# Fitting a nanobody to a bacterial cytotoxin

The surface this nanobody covers on its target, a bacterial cytotoxin, is made up of a helical stretch near the C-terminus, a short proline-containing loop and several strand arginines. Improvements and setbacks here are judged from computed structures and predicted interfaces, with no affinity measured.

Target sequence: MRVVLARQVVDFVRRLPPEPKRRLRRALRDLAAQKGDLRALEPPLEGYCRLRVGGYRGVFSYAKRATIECIFAEQRSVVYELLLERVLDRLRSGQE

Starting nanobody: EVQLVESGGGLVQAGGSLRLSCVASGITSDSYLLAWYRQPPGNERDWVATIGRSIILYADSVKGRFTVSRDNAKNTLYLQMNSLEPEDTATYYCWDLLNEIWGQGTLVTVSS

In silico complex, binder last:
């Protein structure tokens, strides 16, 4: 499958120290073959999956045309609260 | 490792109230993003509420009736359920999002 990275993901990976940067890049490349530590997320985040890489998480979904969209990458300690806040803000604002 | 144990379930009449507890034990330093789910008999598990460090979220079906809270000193998550309806009948589970661990559940039955 083809993996598309959101700008937040690209910027996050770029800022990492060399060793975790290399690990996360490899894991994102392997995601194209649907390999790695993958799990579907529970409601209210259904439709998203997470890629686990040590203390980091990538959040992705499946899109049309055999595409995986990776929309979020962060440390484990912050990724889900940020994602939940983003989903909540979308619903409250009526955007989308 | 983390373990979660729910308690406080039981039989209650419609319009009544009940408070559920979920106690986290083991290595709980990362047990701060917690959620309640429920599984009605013969149905799939539904999300109820989530509590984190800076966020509290509720499913629309329970807003205004249920309140999630926690006591960090006791590693305990609570669900205060008011104005209970027969549709609230379910097994209630707690979930630790970071550790990806479920509790074993506590049954709530709301009779009319």
């Amino acid at each position: 499958m083809r993996v598309v990275l959101a700008r937040q993901v690209v910027d996050f990976v770029r800022r990492l120290p060399p060793e975790p940067k290399r690990r996360l890049r490899r894991a994102l490349r392997d995601l194209a073959a649907q390999k790695g530590d993958l799990r579907a997320l529970e409601p209210p985040l259904e439709g998203y999956c997470r890629l686990r890489v040590g203390g980091y998480r990538g959040v992705f979904s499946y899109a049309k045309r055999a595409t995986i969209e990776c929309i979020f990458a962060e440390q484990r300690s912050v990724v889900y609260e940020l994602l939940l806040e983003r989903v909540l803000d979308r619903l409250r604002s009526g955007q989308e | 490792e983390v373990q979660l144990v729910e308690s406080g379930g039981g039989l209650v009449q419609a319009g009544g109230s009940l408070r559920l507890s979920c106690v986290a034990s083991g290595i709980t330093s990362d047990s701060y993003l917690l959620a309640w789910y429920r599984q009605p008999p013969g149905n799939e598990r539904d999300w109820v509420a989530t509590i984190g460090r800076s966020i509290i979220l509720y499913a629309d079906s329970v807003k205004g009736r249920f309140t999630v809270s926690r006591d960090n000193a006791k590693n305990t998550l609570y669900l205060q359920m008011n104005s209970l309806e027969p549709e609230d009948t379910a097994t209630y589970y707690c979930w630790d999002l970071l550790n990806e661990i479920w509790g074993q559940g506590t049954l709530v039955t709301v009779s009319s």

Residues are numbered sequentially along each chain, not by an antibody scheme. Every mutation is made in the nanobody and compared with the baseline, the best design so far.

## 1. L98R

The likely reading of L98R is a large loss in predicted affinity. In CDR3, L98 rests against target R76 and hydrogen-bonds to it through the backbone. With arginine in its place, the complex cannot be modelled reliably. Putting a positive charge beside R76, where a nonpolar side chain lay, is a plausible cause.

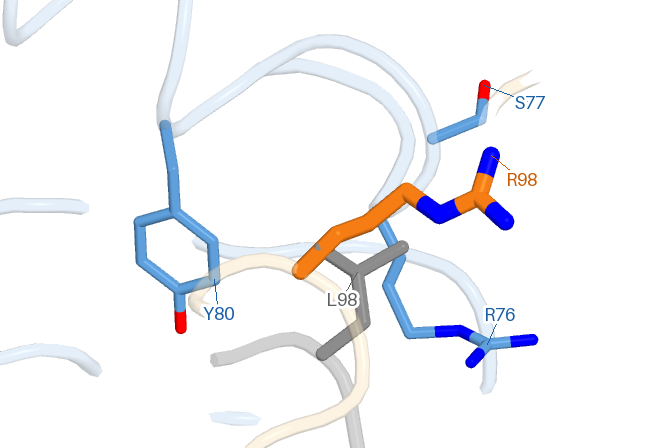
L98R near target R76, S77 and Y80, with the old side chain in gray, the new one in orange and target residues in blue. Dashes in these pictures mark polar contacts in a single prediction; the text goes by what most predictions agree on, which may be fewer bonds.

## 2. L57K

Predicted engagement of the target wanes sharply with L57K. The CDR2 leucine lies against target L84 and L88, a hydrophobic patch on the helix, whereas the lysine variant finds no dependable binding position. Lysine probably suits this patch poorly because its charged tip needs water or a polar partner.

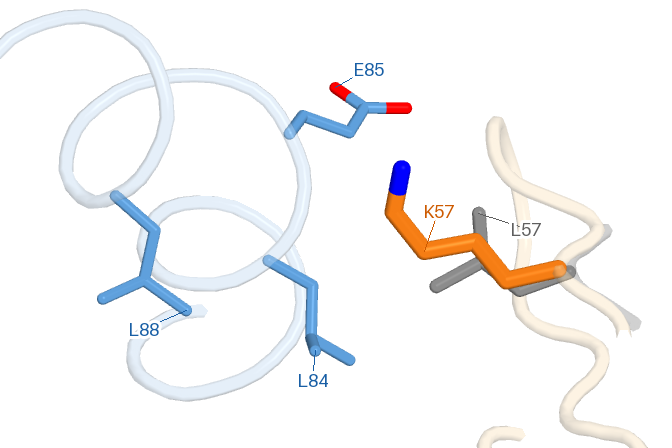
L57K beside target L84, E85 and L88.

## 3. I55R

Should I55R be adopted, the target is expected to be held far more weakly. I55, also in CDR2, nestles among target E81, L84 and E85. The glutamates might seem to invite an arginine, yet the variant's placement becomes uncertain. Compact nonpolar contact seems to matter more here than an opposite charge.

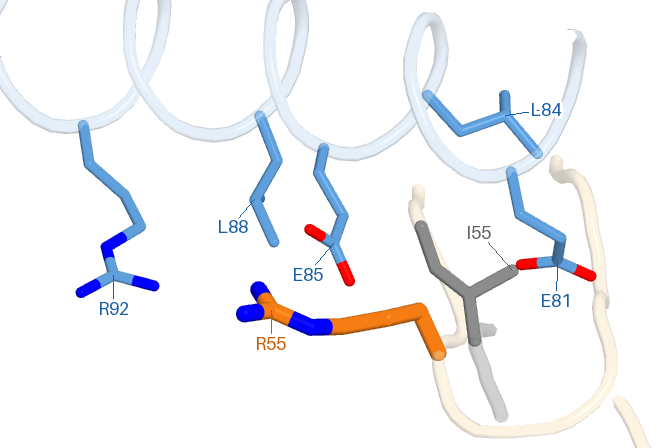
I55R with target E81, L84, E85, L88 and R92.

## 4. E100R

The E100R variant is predicted to bind far more weakly than the baseline. E100 in CDR3 lies against target R39 and forms a salt bridge with target R50. After the charge reversal, no trustworthy complex emerges, most likely because attraction to these arginines turns into repulsion.

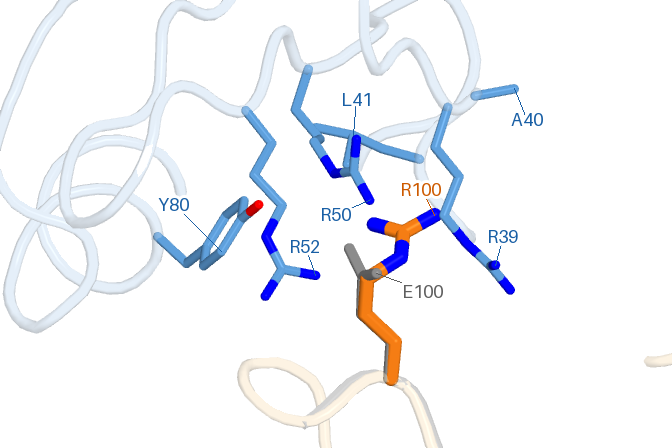
E100R, overlaid on the baseline's pose, among target R39, A40, L41, R50, R52 and Y80.

## 5. N99P

Following N99P, predicted binding is greatly reduced. N99 in CDR3 hydrogen-bonds to target R76, while the proline variant has no well-defined position on the target. Proline both removes the polar side chain and constrains the backbone, and either could be responsible. The starting design is still the baseline.

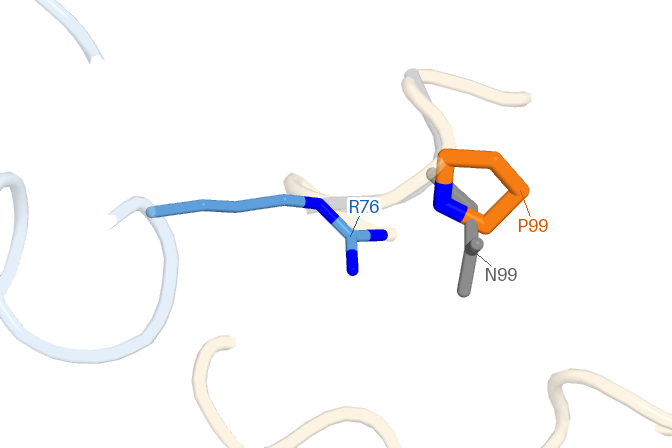
N99P, overlaid on the baseline's pose, next to target R76.

## 6. S31D

For the modelled complex, S31D is an affinity-enhancing change. S31 in CDR1 has no lasting contact with the target, but the aspartate forms a salt bridge with target R76. The neighboring D30 gives up its own contact and salt bridge with R76, and Y32 loses a hydrogen bond to the backbone of target S77. Meanwhile, nanobody I55 gains contact with target L88, and L98 with target S77.

The salt bridge therefore moves along the loop. Position 31 may present a carboxylate to R76 in a way that lets the rest of the interface settle better. S31D is carried forward.

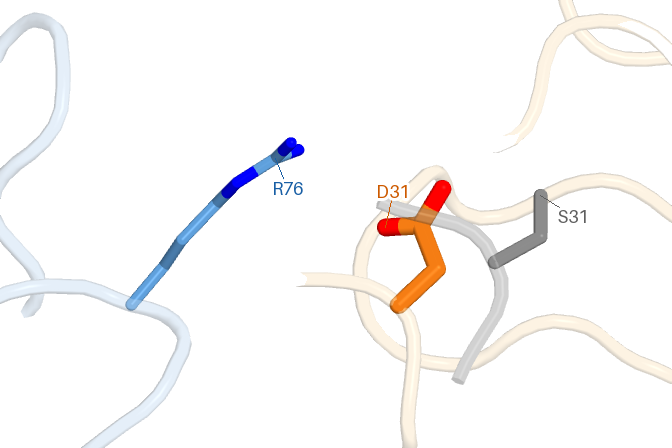
S31D beside target R76.

## 7. L98I

L98I probably makes no real difference to predicted affinity. In the new baseline, L98 touches target R76, S77 and Y80. Isoleucine keeps the side-chain contacts with R76 and Y80, but loses the S77 contact and the backbone hydrogen bond to R76. Nanobody Y32 now leans on target S77 and hydrogen-bonds to the backbones of R76 and S77, which may compensate. A nonpolar side chain of the same size appears acceptable, but with no clear gain, leucine stays.

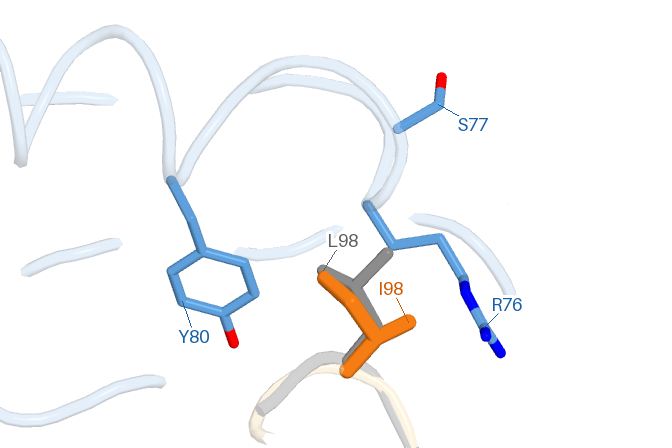
L98I against target R76, S77 and Y80.

## 8. T50G

Modelled engagement of the target weakens with T50G. T50 in CDR2 rests on target L84, a contact that glycine has no side chain to maintain. Nanobody I51 picks up target P44 and L84, but L33 loses target Y80, L57 loses L88 and W95 loses E42. The threonine seems to help seat a wider area than it touches, and it is retained.

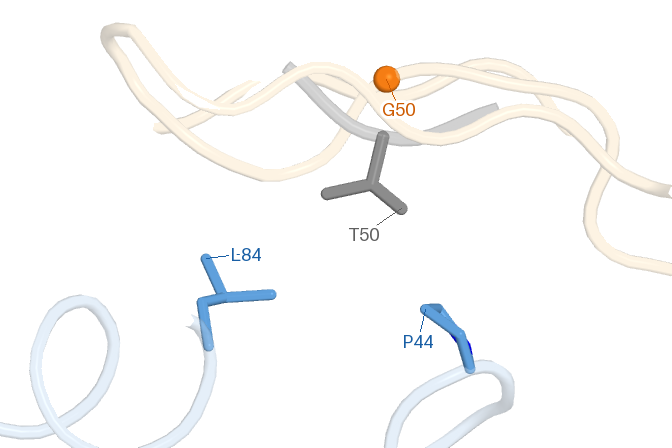
T50G near target P44 and L84.

## 9. L98R

Should L98R be adopted on the S31D baseline, the target is again predicted to be held far more weakly. This time the contacts can be examined. Arginine still touches target R76 and S77, and adds a hydrogen bond to the S77 backbone and a salt bridge with target E81. It gives up contact with target Y80 and the backbone hydrogen bond to R76.

The tolerated isoleucine also loses that hydrogen bond, but keeps Y80. The comparison suggests that the cost comes from leaving the aromatic ring, from bringing positive charge near R76, or both. A new salt bridge need not make a better interface.

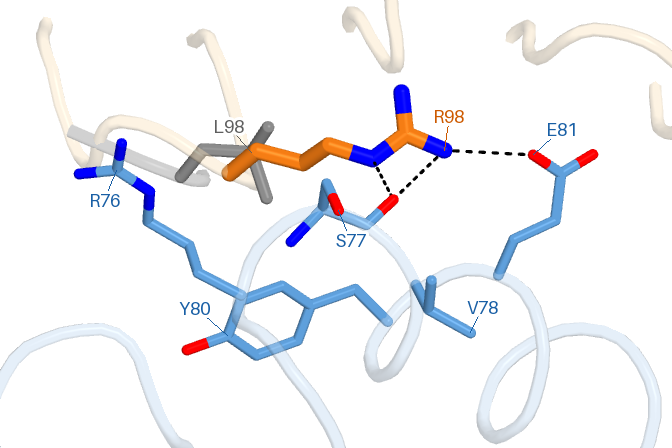
L98R among target R76, S77, V78, Y80 and E81.

## 10. T50D

The T50D variant is expected to bind far more weakly than the baseline. Threonine's contact with target L84 gives way to a complex that cannot be placed with confidence. Aspartate is similar in size but charged, and is probably costly to bury beside a leucine. Together with T50G, this suggests that the position needs a side chain able to make nonpolar contact.

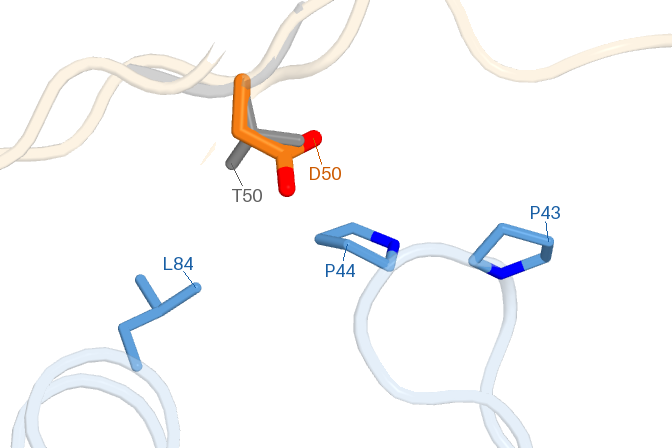
T50D, overlaid on the baseline's pose, near target P43, P44 and L84.

## 11. G52A

Following G52A, predicted binding is enhanced. G52 in CDR2 only grazes target E81, whereas alanine sits against it. Nanobody S54 also gains a hydrogen bond to E81, and D31 now touches and hydrogen-bonds to target S77. The added methyl group plausibly fills a small gap, and may steady the loop because alanine is less flexible than glycine. The baseline becomes S31D/G52A.

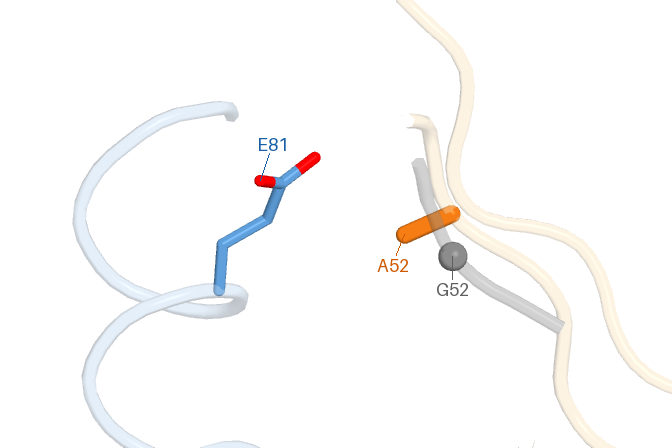
G52A beside target E81.

## 12. L57P

L57P is predicted to be an affinity-reducing change. Proline preserves the leucine's contact with target L88, so the visible losses lie elsewhere: nanobody L33 and T50 both part from target L84, and A52 from target E81. Proline's backbone restrictions may distort CDR2 enough to loosen this packing. Leucine stays.

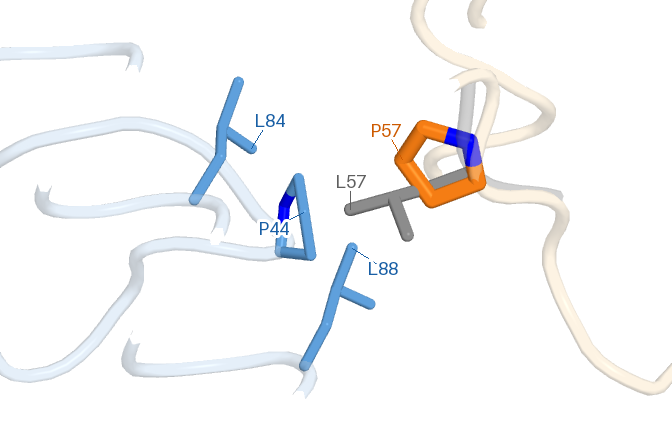
L57P near target P44, L84 and L88.

## 13. L33A

The likely reading of L33A is a gain in predicted affinity. In the baseline, L33 in CDR1 touches target Y80 and L84. Alanine makes no persistent contact with the target, and no new interaction appears elsewhere, so the contacts do not explain the gain. Relief of crowding is one possibility. The baseline becomes S31D/L33A/G52A.

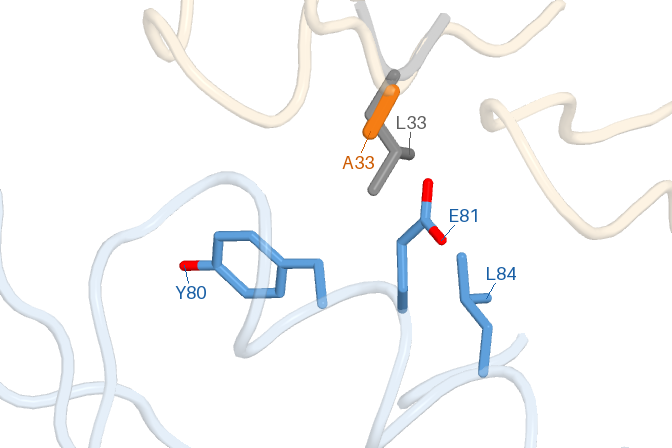
L33A facing target Y80, E81 and L84.

## 14. E100D

Predicted engagement of the target falls steeply with E100D. In this baseline, E100 lies along target R39 and forms salt bridges with R39, R50 and R52. Aspartate keeps the bridges to R39 and R50, but loses the one to R52 and the packing against R39. Since the charge is unchanged and the side chain is a methylene shorter, reach appears to matter as well as charge. Glutamate is retained.

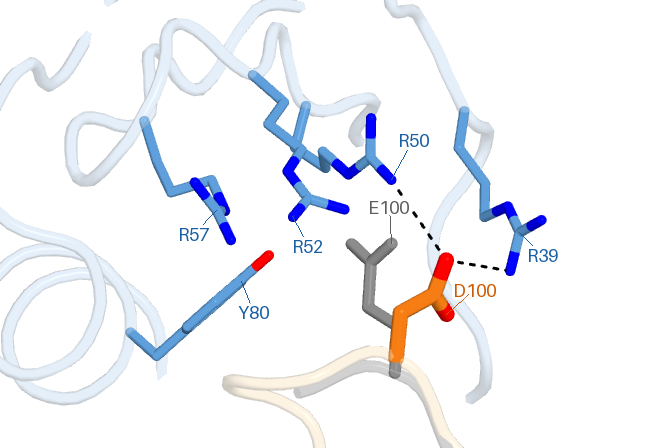
E100D among target R39, R50, R52, R57 and Y80.

## 15. L57F

Should L57F be adopted, the target is expected to be held more weakly. Phenylalanine keeps the leucine's contacts with target L84 and L88 and extends to E85. However, nanobody R53 and S54 lose their hydrogen bonds to target E81, and I55 shifts from target L84 to E81. The larger ring probably displaces its CDR2 neighbors. With lysine and proline also faring worse, this site seems to select for shape as well as hydrophobicity, and leucine remains.

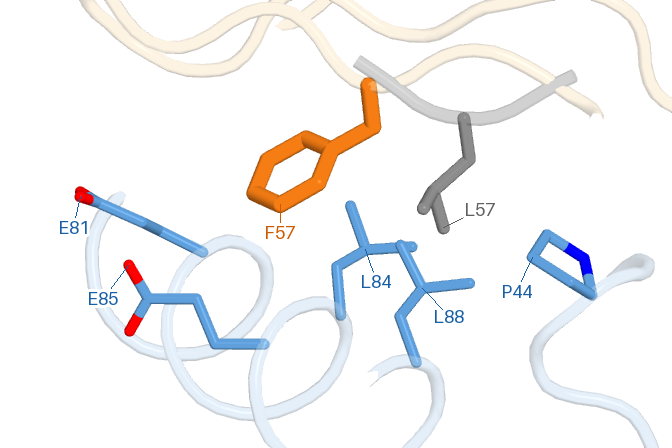
L57F with target P44, E81, L84, E85 and L88.

## 16. R53Y

The R53Y variant is predicted to show weaker binding than the baseline. R53 in CDR2 contacts the target through a backbone hydrogen bond to E81. Tyrosine loses that bond, instead spreading over target S77, Y80, E81 and L84 and hydrogen-bonding to the S77 backbone. In turn, nanobody D31 loses its hydrogen bond to target S77, T50 loses L84 and A52 loses E81. The ring seems to win its contacts at the expense of better ones, and R53Y is not kept.

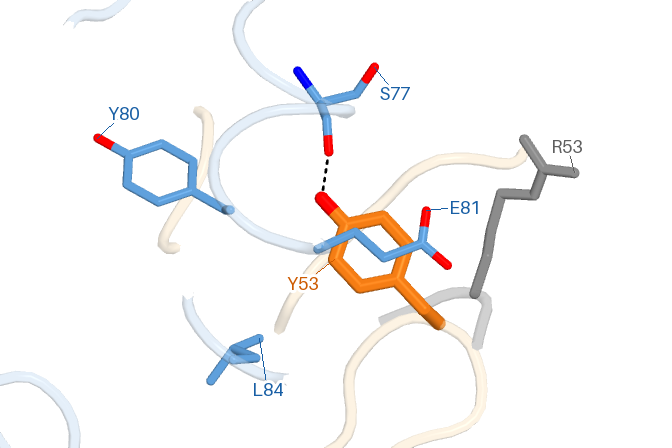
R53Y against target S77, Y80, E81 and L84.

## The resulting design

The best design overall is S31D/L33A/G52A. It is predicted to bind far better than the starting nanobody, and its interface is modelled with confidence.

Final nanobody: EVQLVESGGGLVQAGGSLRLSCVASGITSDDYALAWYRQPPGNERDWVATIARSIILYADSVKGRFTVSRDNAKNTLYLQMNSLEPEDTATYYCWDLLNEIWGQGTLVTVSS

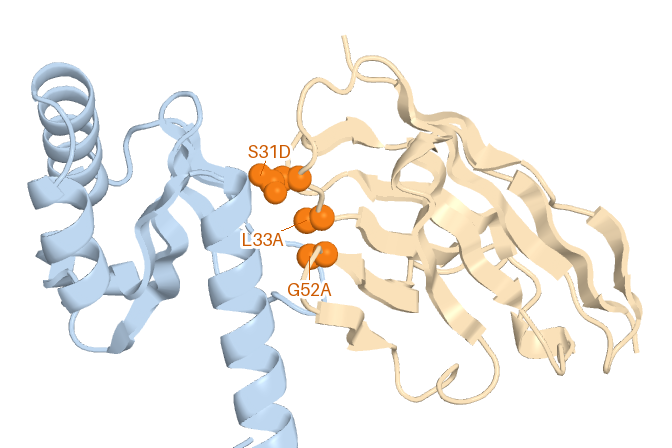
The whole final complex, with the target in pale blue, the nanobody in pale orange and the side chains that differ from the start as orange spheres.

## What this target wants from a binder

At the target's arginines, the predictions favor acidic or polar partners. Nanobody position 100 does best with glutamate, long enough to bridge target R39, R50 and R52, and N99 supplies a hydrogen bond to target R76. Aspartate is favored at position 31, where it first pairs with R76 and, in the final model, hydrogen-bonds to target S77.

Along the helix, the predictions favor nonpolar contact from side chains of modest size. Nanobody T50, I55 and L57 cover target L84, with the latter two also meeting L88, and leucine or isoleucine at position 98 lies across target R76 and Y80. Alanine is preferred to glycine at position 52 and to leucine at position 33. Target E81 takes hydrogen bonds from S54 and the backbone of R53. Framework residues Y37, W47 and W102 cover the target's E42–P44 loop, although no trial tests them.

The predictions argue against charge at nanobody positions 50, 55, 57 and 98, a shortened or reversed charge at 100, glycine at 50, proline at 57 or 99, and aromatic rings at 53 or 57. They favor side chains that fit without dislodging their neighbors, even when a bulkier choice would touch more of the target.